# A nanobody against a Propionibacteriales acyl-CoA thioesterase

Target, acyl-CoA thioesterase from Propionibacteriales: MTAAHSYELRVRWSDVDAYGHVNNVMYFEYFQEARIAFLADLSDTGDTMSRSNAFVLARLVVDYRRPIRFRSHPYEIRTRPTRLGRSSFDLRASIHDGEELLASSTAVLVGYDGAEQRTRQLDGAERDGIAARLQV

Starting nanobody, numbered sequentially along the chain: QVQLVESGGGLVQAGGSLRLSCAASGSVFRFYLMGWYRQAPGKQREVVATSTRGGYDYYADSVKGRFTISRDNDKNTVDLQMNNLKPEDTADYYCRAITLSFGALIMSYWGQGTQVTVSS

This is the structural model for those sequences.
């Protein structure tokens, strides 16, 4: 079993509302930060670094379980791929306080060719990196 | 059009220090990740350090404790302070930035690179 990507989420005081809860729109920002960090880790091992490769977020679904509150120590966002297709893949991410699940998301990412401005197939290094991390 | 320009490379003796700087030009006001990668002759490019907009920094094991990444979101710059340099740190160093357009399009940009040579 491959370990999930782990991102340290630090909640800022400005993220919370008058009730001490993180605003639901901020959850998208948190998942976005973790997703971009995951994508950066994919490209740190080989020739994917020699190309300008883009991705498009085609779908994002967020499930809210428990409130996130401001505090001094971080939460954890775990991210793992759950599907690998020809030109797309799915990511599942979850926000944790230790073993307690606070929120989760499912994202669909599509390979995009920035120069040709169209959908592209995932390249070999991307496919290998995602496959090695795929939850089975 | 985003351009990343690296500076600060050069020749330094082992044990010395260098500070690399990368400045983004163009109309991009916000990057989610900026970082430094390196490629030694005959080797694959590897991550050195990255910094997210939220303040999460990552370092490769080979540079932890010796290198420090810092970014200035207002100036769209990312710097790499390299201390206690070793000959194995010799490489071309590349700046990278990742942005999000229209809330969904994730684009990666690379600089042209700056050479660091650490002599024994």
């Amino acid at each position: 079993m491959t370990a999930a990507h782990s991102y340290e989420l630090r909640v800022r005081w400005s993220d919370v509302d008058a009730y001490g809860h993180v605003n639901n729109v901020m959850y998208f920002e948190y998942f976005q930060e973790a997703r971009i960090a995951f994508l950066a880790d994919l490209s740190d091992t080989g020739d994917t670094m020699s190309r300008s490769n883009a991705f498009v977020l085609a779908r994002l679904v967020v499930d809210y379980r428990r409130p996130i509150r401001f505090r001094s120590h971080p939460y954890e966002i775990r991210t793992r791929p759950t599907r690998l297709g020809r030109s797309s893949f799915d990511l599942r991410a979850s926000i944790h306080d230790g073993e307690e699940l606070l929120a989760s998301s499912t994202a669909v990412l599509v390979g995009y060719d920035g120069a040709e401005q169209r959908t592209r197939q995932l390249d070999g290094a991307e496919r290998d990196g995602i496959a090695a991390r795929l939850q089975v | 059009q985003v351009q990343l320009v690296e500076s600060g490379g050069g020749l330094v003796q082992a044990g010395g220090s260098l500070r690399l700087s990368c400045a983004a030009s163009g109309s991009v006001f916000r990057f989610y990740l900026m970082g430094w990668y390196r490629q030694a002759p005959g080797k694959q490019r590897e991550v050195v350090a990255t910094s997210t907009r939220g303040g999460y920094d990552y370092y490769a094991d080979s540079v932890k404790g010796r290198f420090t990444i810092s970014r200035d979101n207002d100036k769209n710059t990312v710097d790499l302070q390299m201390n206690n340099l070793k000959p194995e740190d010799t490489a071309d160093y590349y700046c990278r930035a990742i942005t999000l357009s229209f809330g969904a399009l994730i684009m990666s940009y690379w600089g042209q690179g700056t050479q660091v040579t650490v002599s024994s």

All structures here were computed, and every statement about binding is a prediction drawn from them, not a measurement.

## 1. R96V

R96V was flagged for a large predicted loss of affinity. In the starting design, which served as the first reference, R96 of the binder's CDR3 loop hydrogen-bonded to target S43. The valine mutant could not be placed reliably on the target, so the loss could not be traced to that particular bond. Arginine was retained.

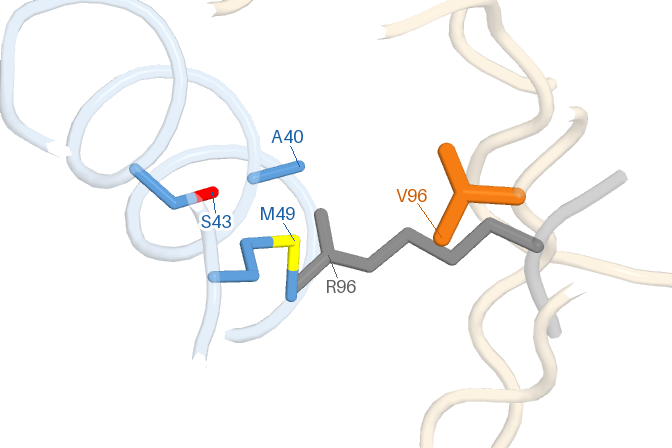
R96V, with the old side chain in gray, the new one in orange and target A40, S43 and M49 in blue. In every panel, a dashed line is a polar contact in that particular model; the text goes by what most predictions agree on, which may be fewer bonds.

## 2. T52G

For predicted binding, T52G was highly beneficial. The CDR2 threonine had hydrogen-bonded to target Y7 and rested against it, whereas glycine made no lasting contact. Elsewhere, binder L33, Y37 and M107 gained packing against target I36, S43 and A54, respectively, and binder R96 lost its bond to target S43. Removing the side chain may have let neighboring surfaces settle together. This mutant became the reference.

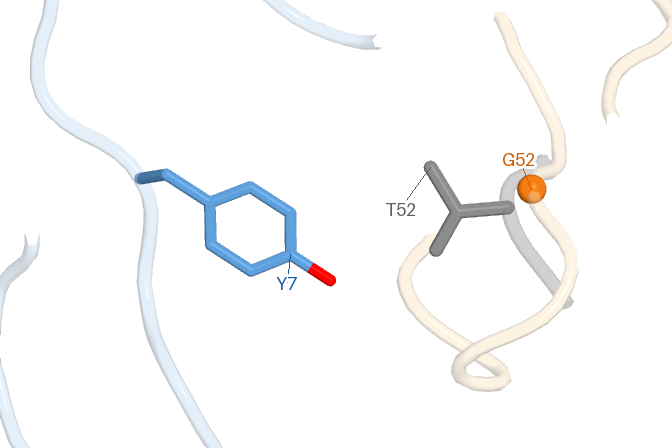
T52G beside target Y7.

## 3. A104F

The A104F mutant was expected to bind about as well as the reference. This CDR3 position kept its main-chain hydrogen bond with target L57, and phenylalanine added packing against the same residue. The extra nonpolar contact brought no evident advantage, and alanine stayed.

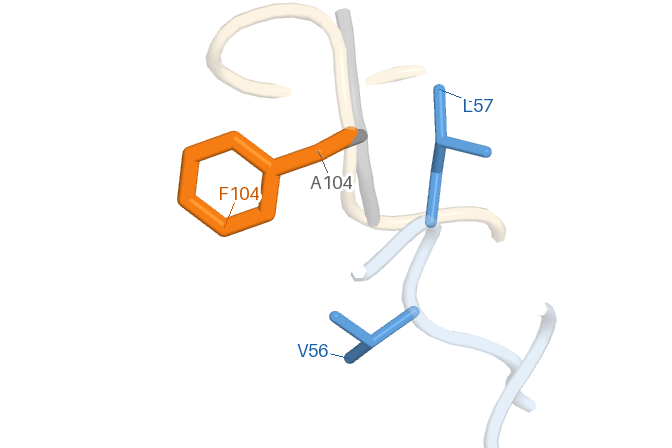
A104F beside target V56 and L57.

## 4. G54Y and L100T

Once G54Y and L100T were made, the modelled interaction was strengthened. In CDR2, glycine had only grazed target R12 and E33, while tyrosine lay against both. In CDR3, threonine gave up most of leucine's contact with target Q32. Binder Y32 and T50 gained hydrogen bonds to target E29 and D41, respectively, although binder R53 lost its salt bridge to target E29.

An aromatic ring can cover the aliphatic stems of charged side chains, which plausibly helped, but the two changes were not separated. Both were carried forward.

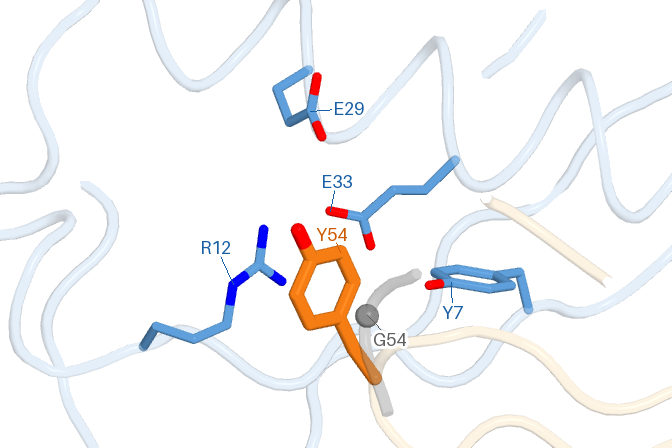
G54Y among target Y7, R12, E29 and E33.

## 5. L33I and A104G

For the mutant carrying L33I and A104G, predicted binding was stronger than that of the reference. Leucine in CDR1 had touched A37 and A40 on a target helix, and isoleucine reached I36 of that helix as well. Glycine at binder position 104 preserved the backbone bond with target L57. Isoleucine's branching may have suited the nonpolar helix face, though glycine's flexibility could also have contributed. Both changes entered the reference.

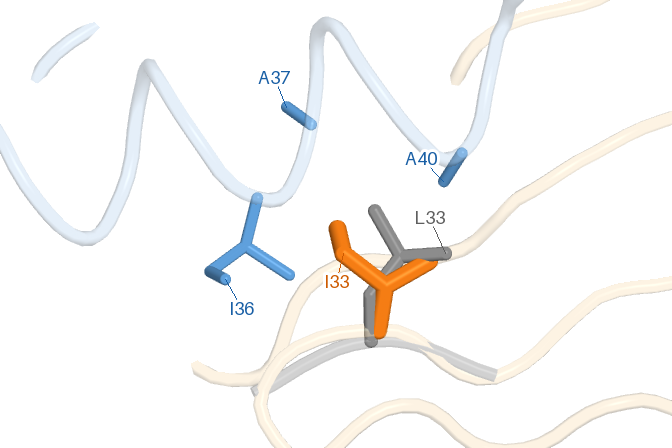
L33I against target I36, A37 and A40.

## 6. Y54R and Y56V

With Y54R and Y56V, the nanobody was predicted to bind far less strongly than the reference. Arginine formed salt bridges with target D15 and E33 but brought its positive charge close to target R12. Valine, also in CDR2, merely brushed target E8, where tyrosine had hydrogen-bonded to target H5 and D41 and packed against target Y7, A37 and D41. Repulsion, lost packing or both may have outweighed the new ion pairs. Neither change was kept.

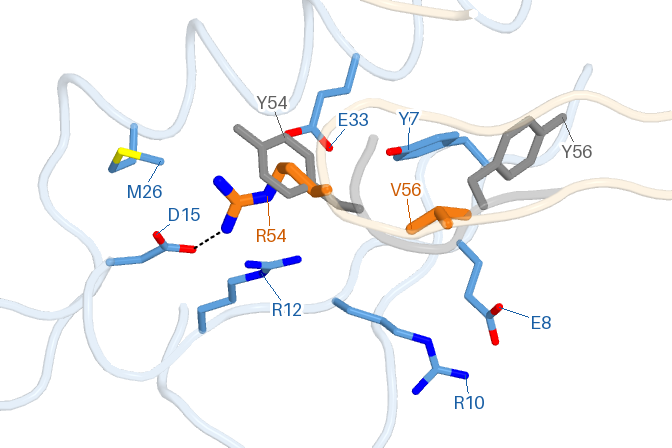
Y54R and Y56V with target Y7, E8, R12, D15 and E33 among the residues shown.

## 7. I33F and G104T

I33F with G104T was flagged for a predicted loss of affinity. Phenylalanine kept the helix contacts and added target Y7, while threonine maintained the backbone bond with target L57. However, binder framework residues V47 and W110 lost their respective contacts with target D41 and T45. Added bulk at either changed site may have disturbed the fit farther away. The reference stood.

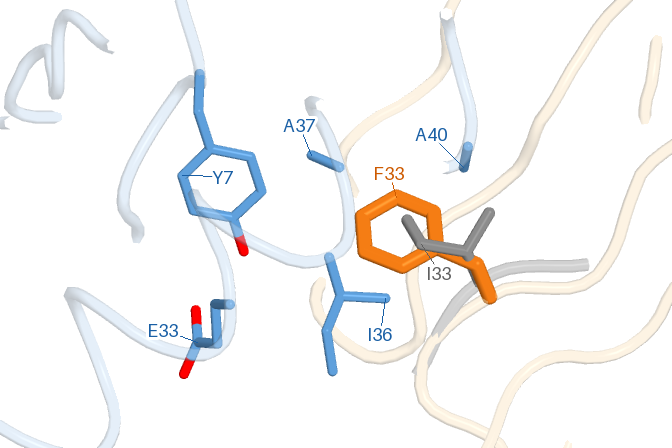
I33F among target Y7, E33, I36, A37 and A40.

## 8. L105V

For predicted binding, L105V was essentially inconsequential. The smaller CDR3 side chain still lay against target Y112, suggesting that valine offered enough nonpolar surface there. Binder Q1 gained a hydrogen bond to target R51, and binder W110 lost contact with target T45. The mutant did not replace the reference.

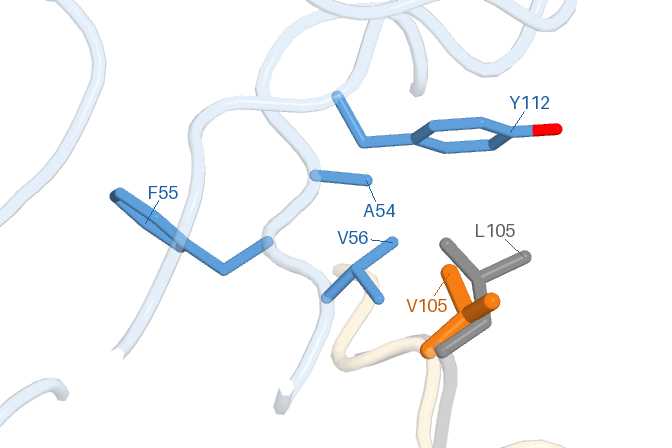
L105V near target A54, F55, V56 and Y112.

## 9. I33L and Y54Q

The mutant combining I33L and Y54Q was expected to bind much less avidly than the reference. Returning to leucine removed the contact with target A37, and glutamine touched target R12 but no longer covered target E33. The salt bridge from binder R30 to target E29 also disappeared, although binder R53 formed one instead. Thinner packing at both changed sites was a plausible cause. Both changes were discarded.

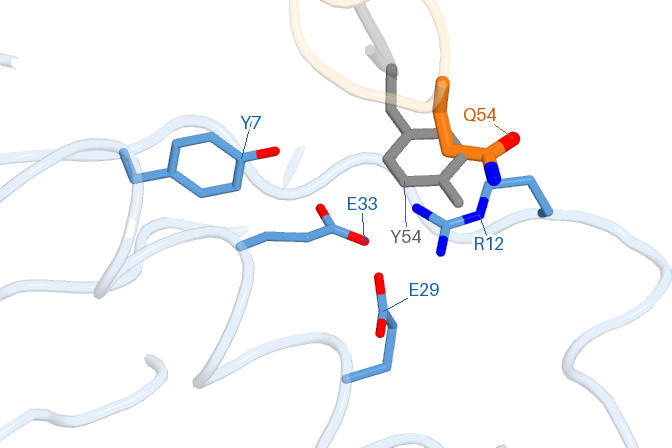
Y54Q among target Y7, R12, E29 and E33.

## 10. R30I and I33F

Once R30I and I33F were introduced into CDR1, the computed interaction was severely undermined. Isoleucine could not replace arginine's salt bridge to target E29 and found no stable partner. Phenylalanine retained target A40 but lost target I36 and A37, while binder V47 and T50 lost contacts with target D41. Phenylalanine had now appeared in two unfavorable mutants, though never alone. The reference was unchanged.

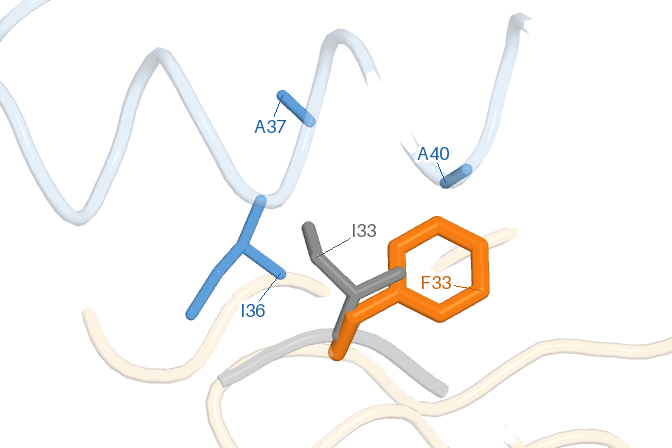
I33F beside target I36, A37 and A40.

## 11. Y54D and Y58M

Y54D with Y58M was flagged for a large drop in predicted affinity. Aspartate hydrogen-bonded to target Y7 but gave up tyrosine's packing against target R12 and E33. Methionine, farther along CDR2, lost the contact with target D41, and binder R30 and Y32 both disengaged from target E29. A short, negative side chain probably substituted poorly for a ring near these glutamates, although Y58M may have shared responsibility. Neither was adopted.

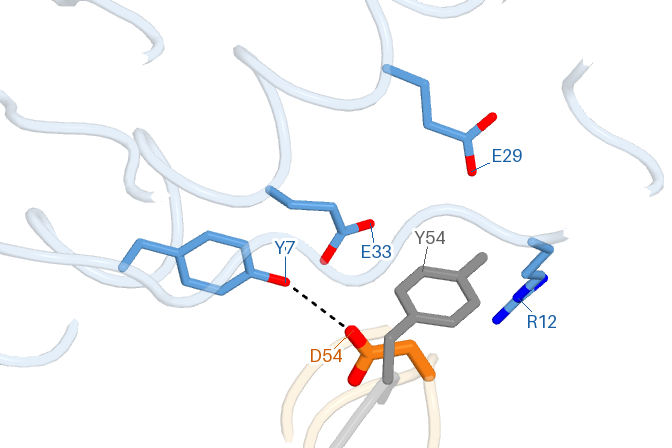
Y54D among target Y7, R12, E29 and E33.

## 12. Y54T

The Y54T mutant was predicted to bind far less strongly than the reference. The nanobody shifted, and threonine formed a backbone bond with target R10, hydrogen-bonded to target E33 and packed against target E29, Y30 and E33. Meanwhile, binder R30 and Y32 lost their hold on target E29.

This single change isolated the value of tyrosine over threonine. The ring apparently supported a broader arrangement that threonine's local contacts could not replace. Y54 remained.

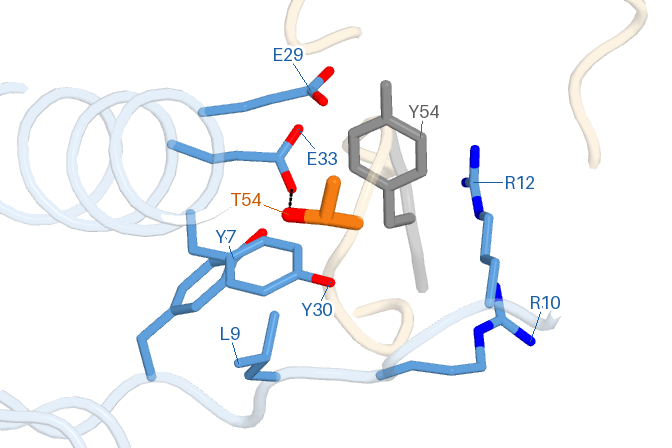
Y54T with target Y7, L9, R10, R12, E29, Y30 and E33.

## 13. F31V, Y56G and L105V

The combination of F31V, Y56G and L105V was flagged for a predicted affinity gain. Position 31 in CDR1 had no persistent target contact before or after, and V105 kept the contact with target Y112. Glycine at binder position 56 surrendered tyrosine's contacts with target H5, Y7, A37 and D41 but formed a backbone bond with E8 on a target strand.

The nanobody moved, bringing binder I33, Y37 and Q44 against target E33, G46 and T45, respectively, while binder I33 left target A40. Glycine may have let CDR2 approach the strand, but its contribution was not isolated. All three changes passed into the reference.

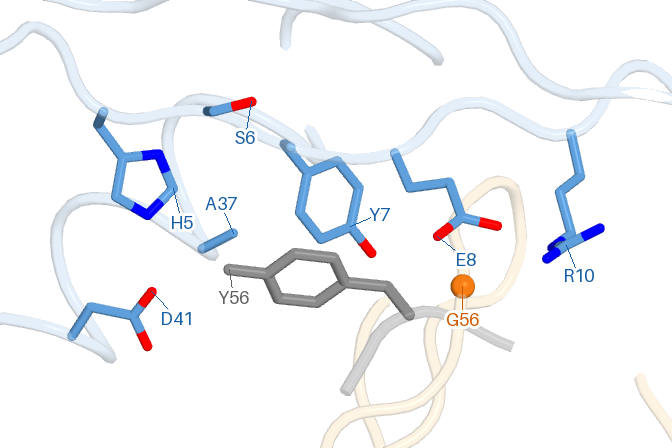
Y56G with target H5, S6, Y7, E8, R10, A37 and D41.

## 14. R30P and V105F

For modelled binding, R30P with V105F made little difference. Proline removed the salt bridge to target E29. Phenylalanine extended the packing from target Y112 to target A54 and G114, while neighboring binder I106 lost its packing against target F55. The effects may have cancelled, or each may have been small. Neither change was retained.

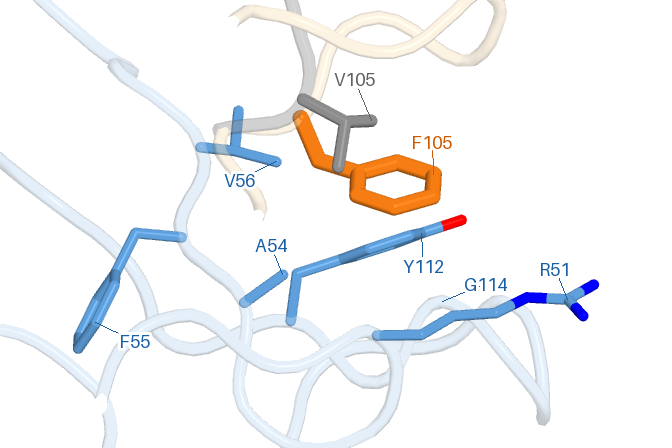
V105F among target R51, A54, F55, V56, Y112 and G114.

## 15. Y54K and R96Q

The mutant bearing Y54K and R96Q was expected to bind much less avidly than the reference. In the reference, binder Y54 nestled among target M26, E29, Y30 and E33, with hydrogen bonds to target R10, E29 and E33. Binder R96 hydrogen-bonded to G46 and T48 in a target loop. No dependable binding geometry emerged for the mutant, so the loss could not be assigned to either site. Both changes were dropped.

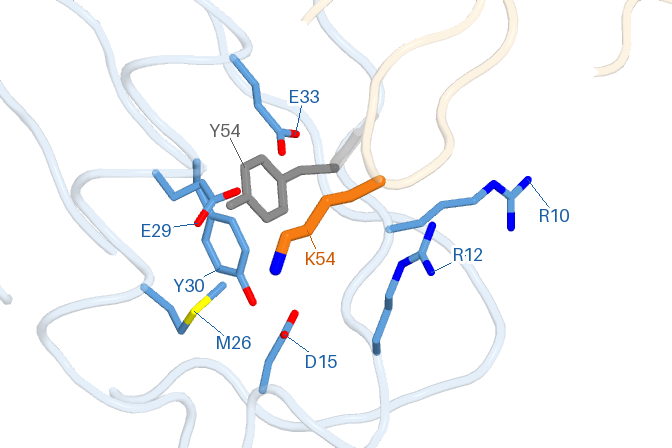
Y54K with target R10, R12, D15, M26, E29, Y30 and E33.

## 16. S108T

Once S108T was made, the predicted interaction remained much as in the reference. Threonine preserved this CDR3 position's hydrogen bonds to the backbone of target M49 and added another to that of target T48, while binder R96 lost its bond to target G46. Either small hydroxyl-bearing residue seemed adequate, and serine stayed.

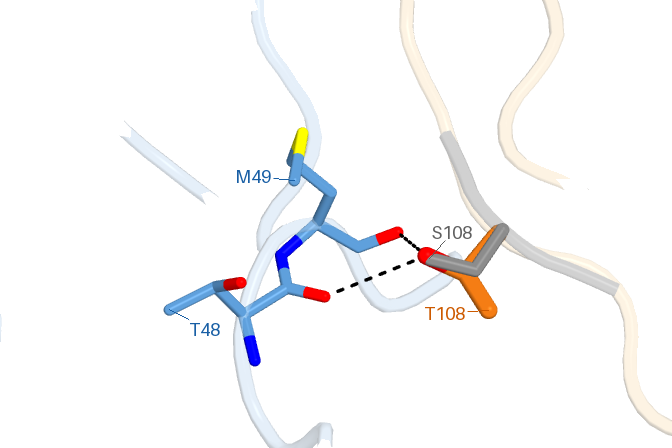
S108T beside target T48 and M49.

## 17. Y54L and Y58K

For the mutant with Y54L and Y58K, computed binding was far weaker than that of the reference. Leucine kept the backbone bond with target R10 and packed against target L9, R12, Y30 and E33, but lost target M26 and E29. Lysine formed a salt bridge with target D41 from a position that had been disengaged, and binder Y32 lost packing against target E29. Leucine may have lacked the necessary reach and hydroxyl group, though lysine's effect was not separable. The reference stood.

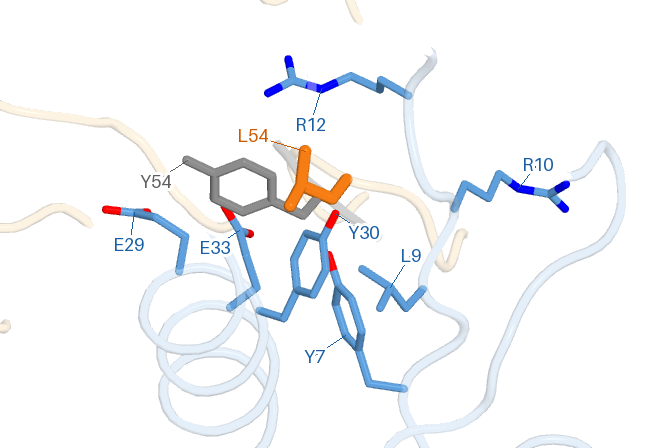
Y54L with target Y7, L9, R10, R12, E29, Y30 and E33.

## 18. Y32R, R96Q and S108V

With Y32R, R96Q and S108V, the nanobody was predicted to bind far less strongly than the reference. Y32 in CDR1 had hydrogen-bonded to target E29 and lain along target E29, Q32, E33 and I36. Binder R96 and S108 had held the target loop at G46, T48 and M49. The changes removed a ring and several hydrogen-bonding groups, but without a trustworthy model of the complex their separate effects remained unknown. None was kept.

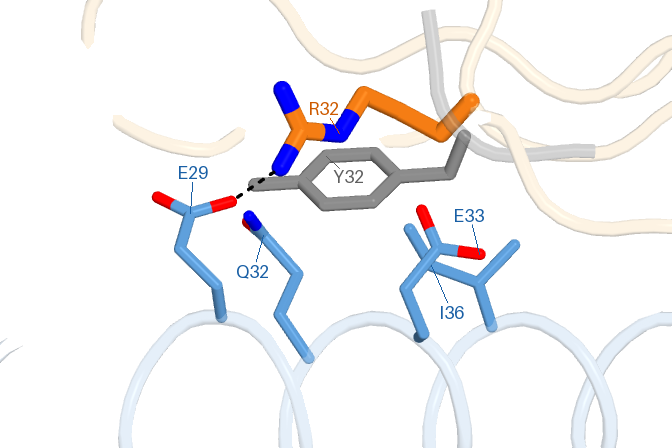
Y32R beside target E29, Q32, E33 and I36.

## The resulting design

The best design overall was mutant 13, which carried F31V, L33I, T52G, G54Y, Y56G, L100T, A104G and L105V. Its interface was modelled with confidence, and its predicted binding was far better than that of the starting nanobody.

Final sequence: QVQLVESGGGLVQAGGSLRLSCAASGSVFRVYIMGWYRQAPGKQREVVATSGRYGGDYYADSVKGRFTISRDNDKNTVDLQMNNLKPEDTADYYCRAITTSFGGVIMSYWGQGTQVTVSS

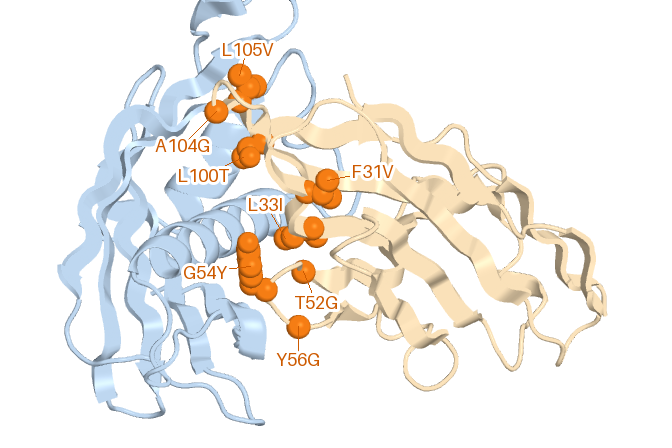
The final complex, with the target in pale blue, the binder in pale orange and side chains that differ from the start as orange spheres.

## What the target wants from a binder

The predictions favored tyrosine at binder position 54, where it combined broad packing with a hydrogen bond on the target helix around E29 and E33. Binder Y32 supplied similar chemistry along that helix, and the aliphatic I33 covered target I36 and A37. Nearby, small residues were favored: glycine at binder position 52 was a large gain by itself, and glycine at 56, adopted with other changes, paired with the target backbone at E8.

In CDR3, the favored design held the target loop from G46 to M49 through arginine at 96 and a small hydroxyl-bearing residue at 108. Binder I98 and I106, never varied, provided nonpolar packing against target I36 and M49. Binder position 105 accepted several hydrophobic side chains against target Y112, and position 104 kept its backbone bond with each substitution tried.

The predictions argued against replacing binder Y54 or R96, since every mutant that did so fared far worse. With less certainty, they also disfavored phenylalanine at 33 and arginine at 32. New salt bridges or extra local contacts were not enough on their own, and the models favored keeping aromatic and aliphatic packing on the helix together with hydrogen bonds to the target's exposed backbone.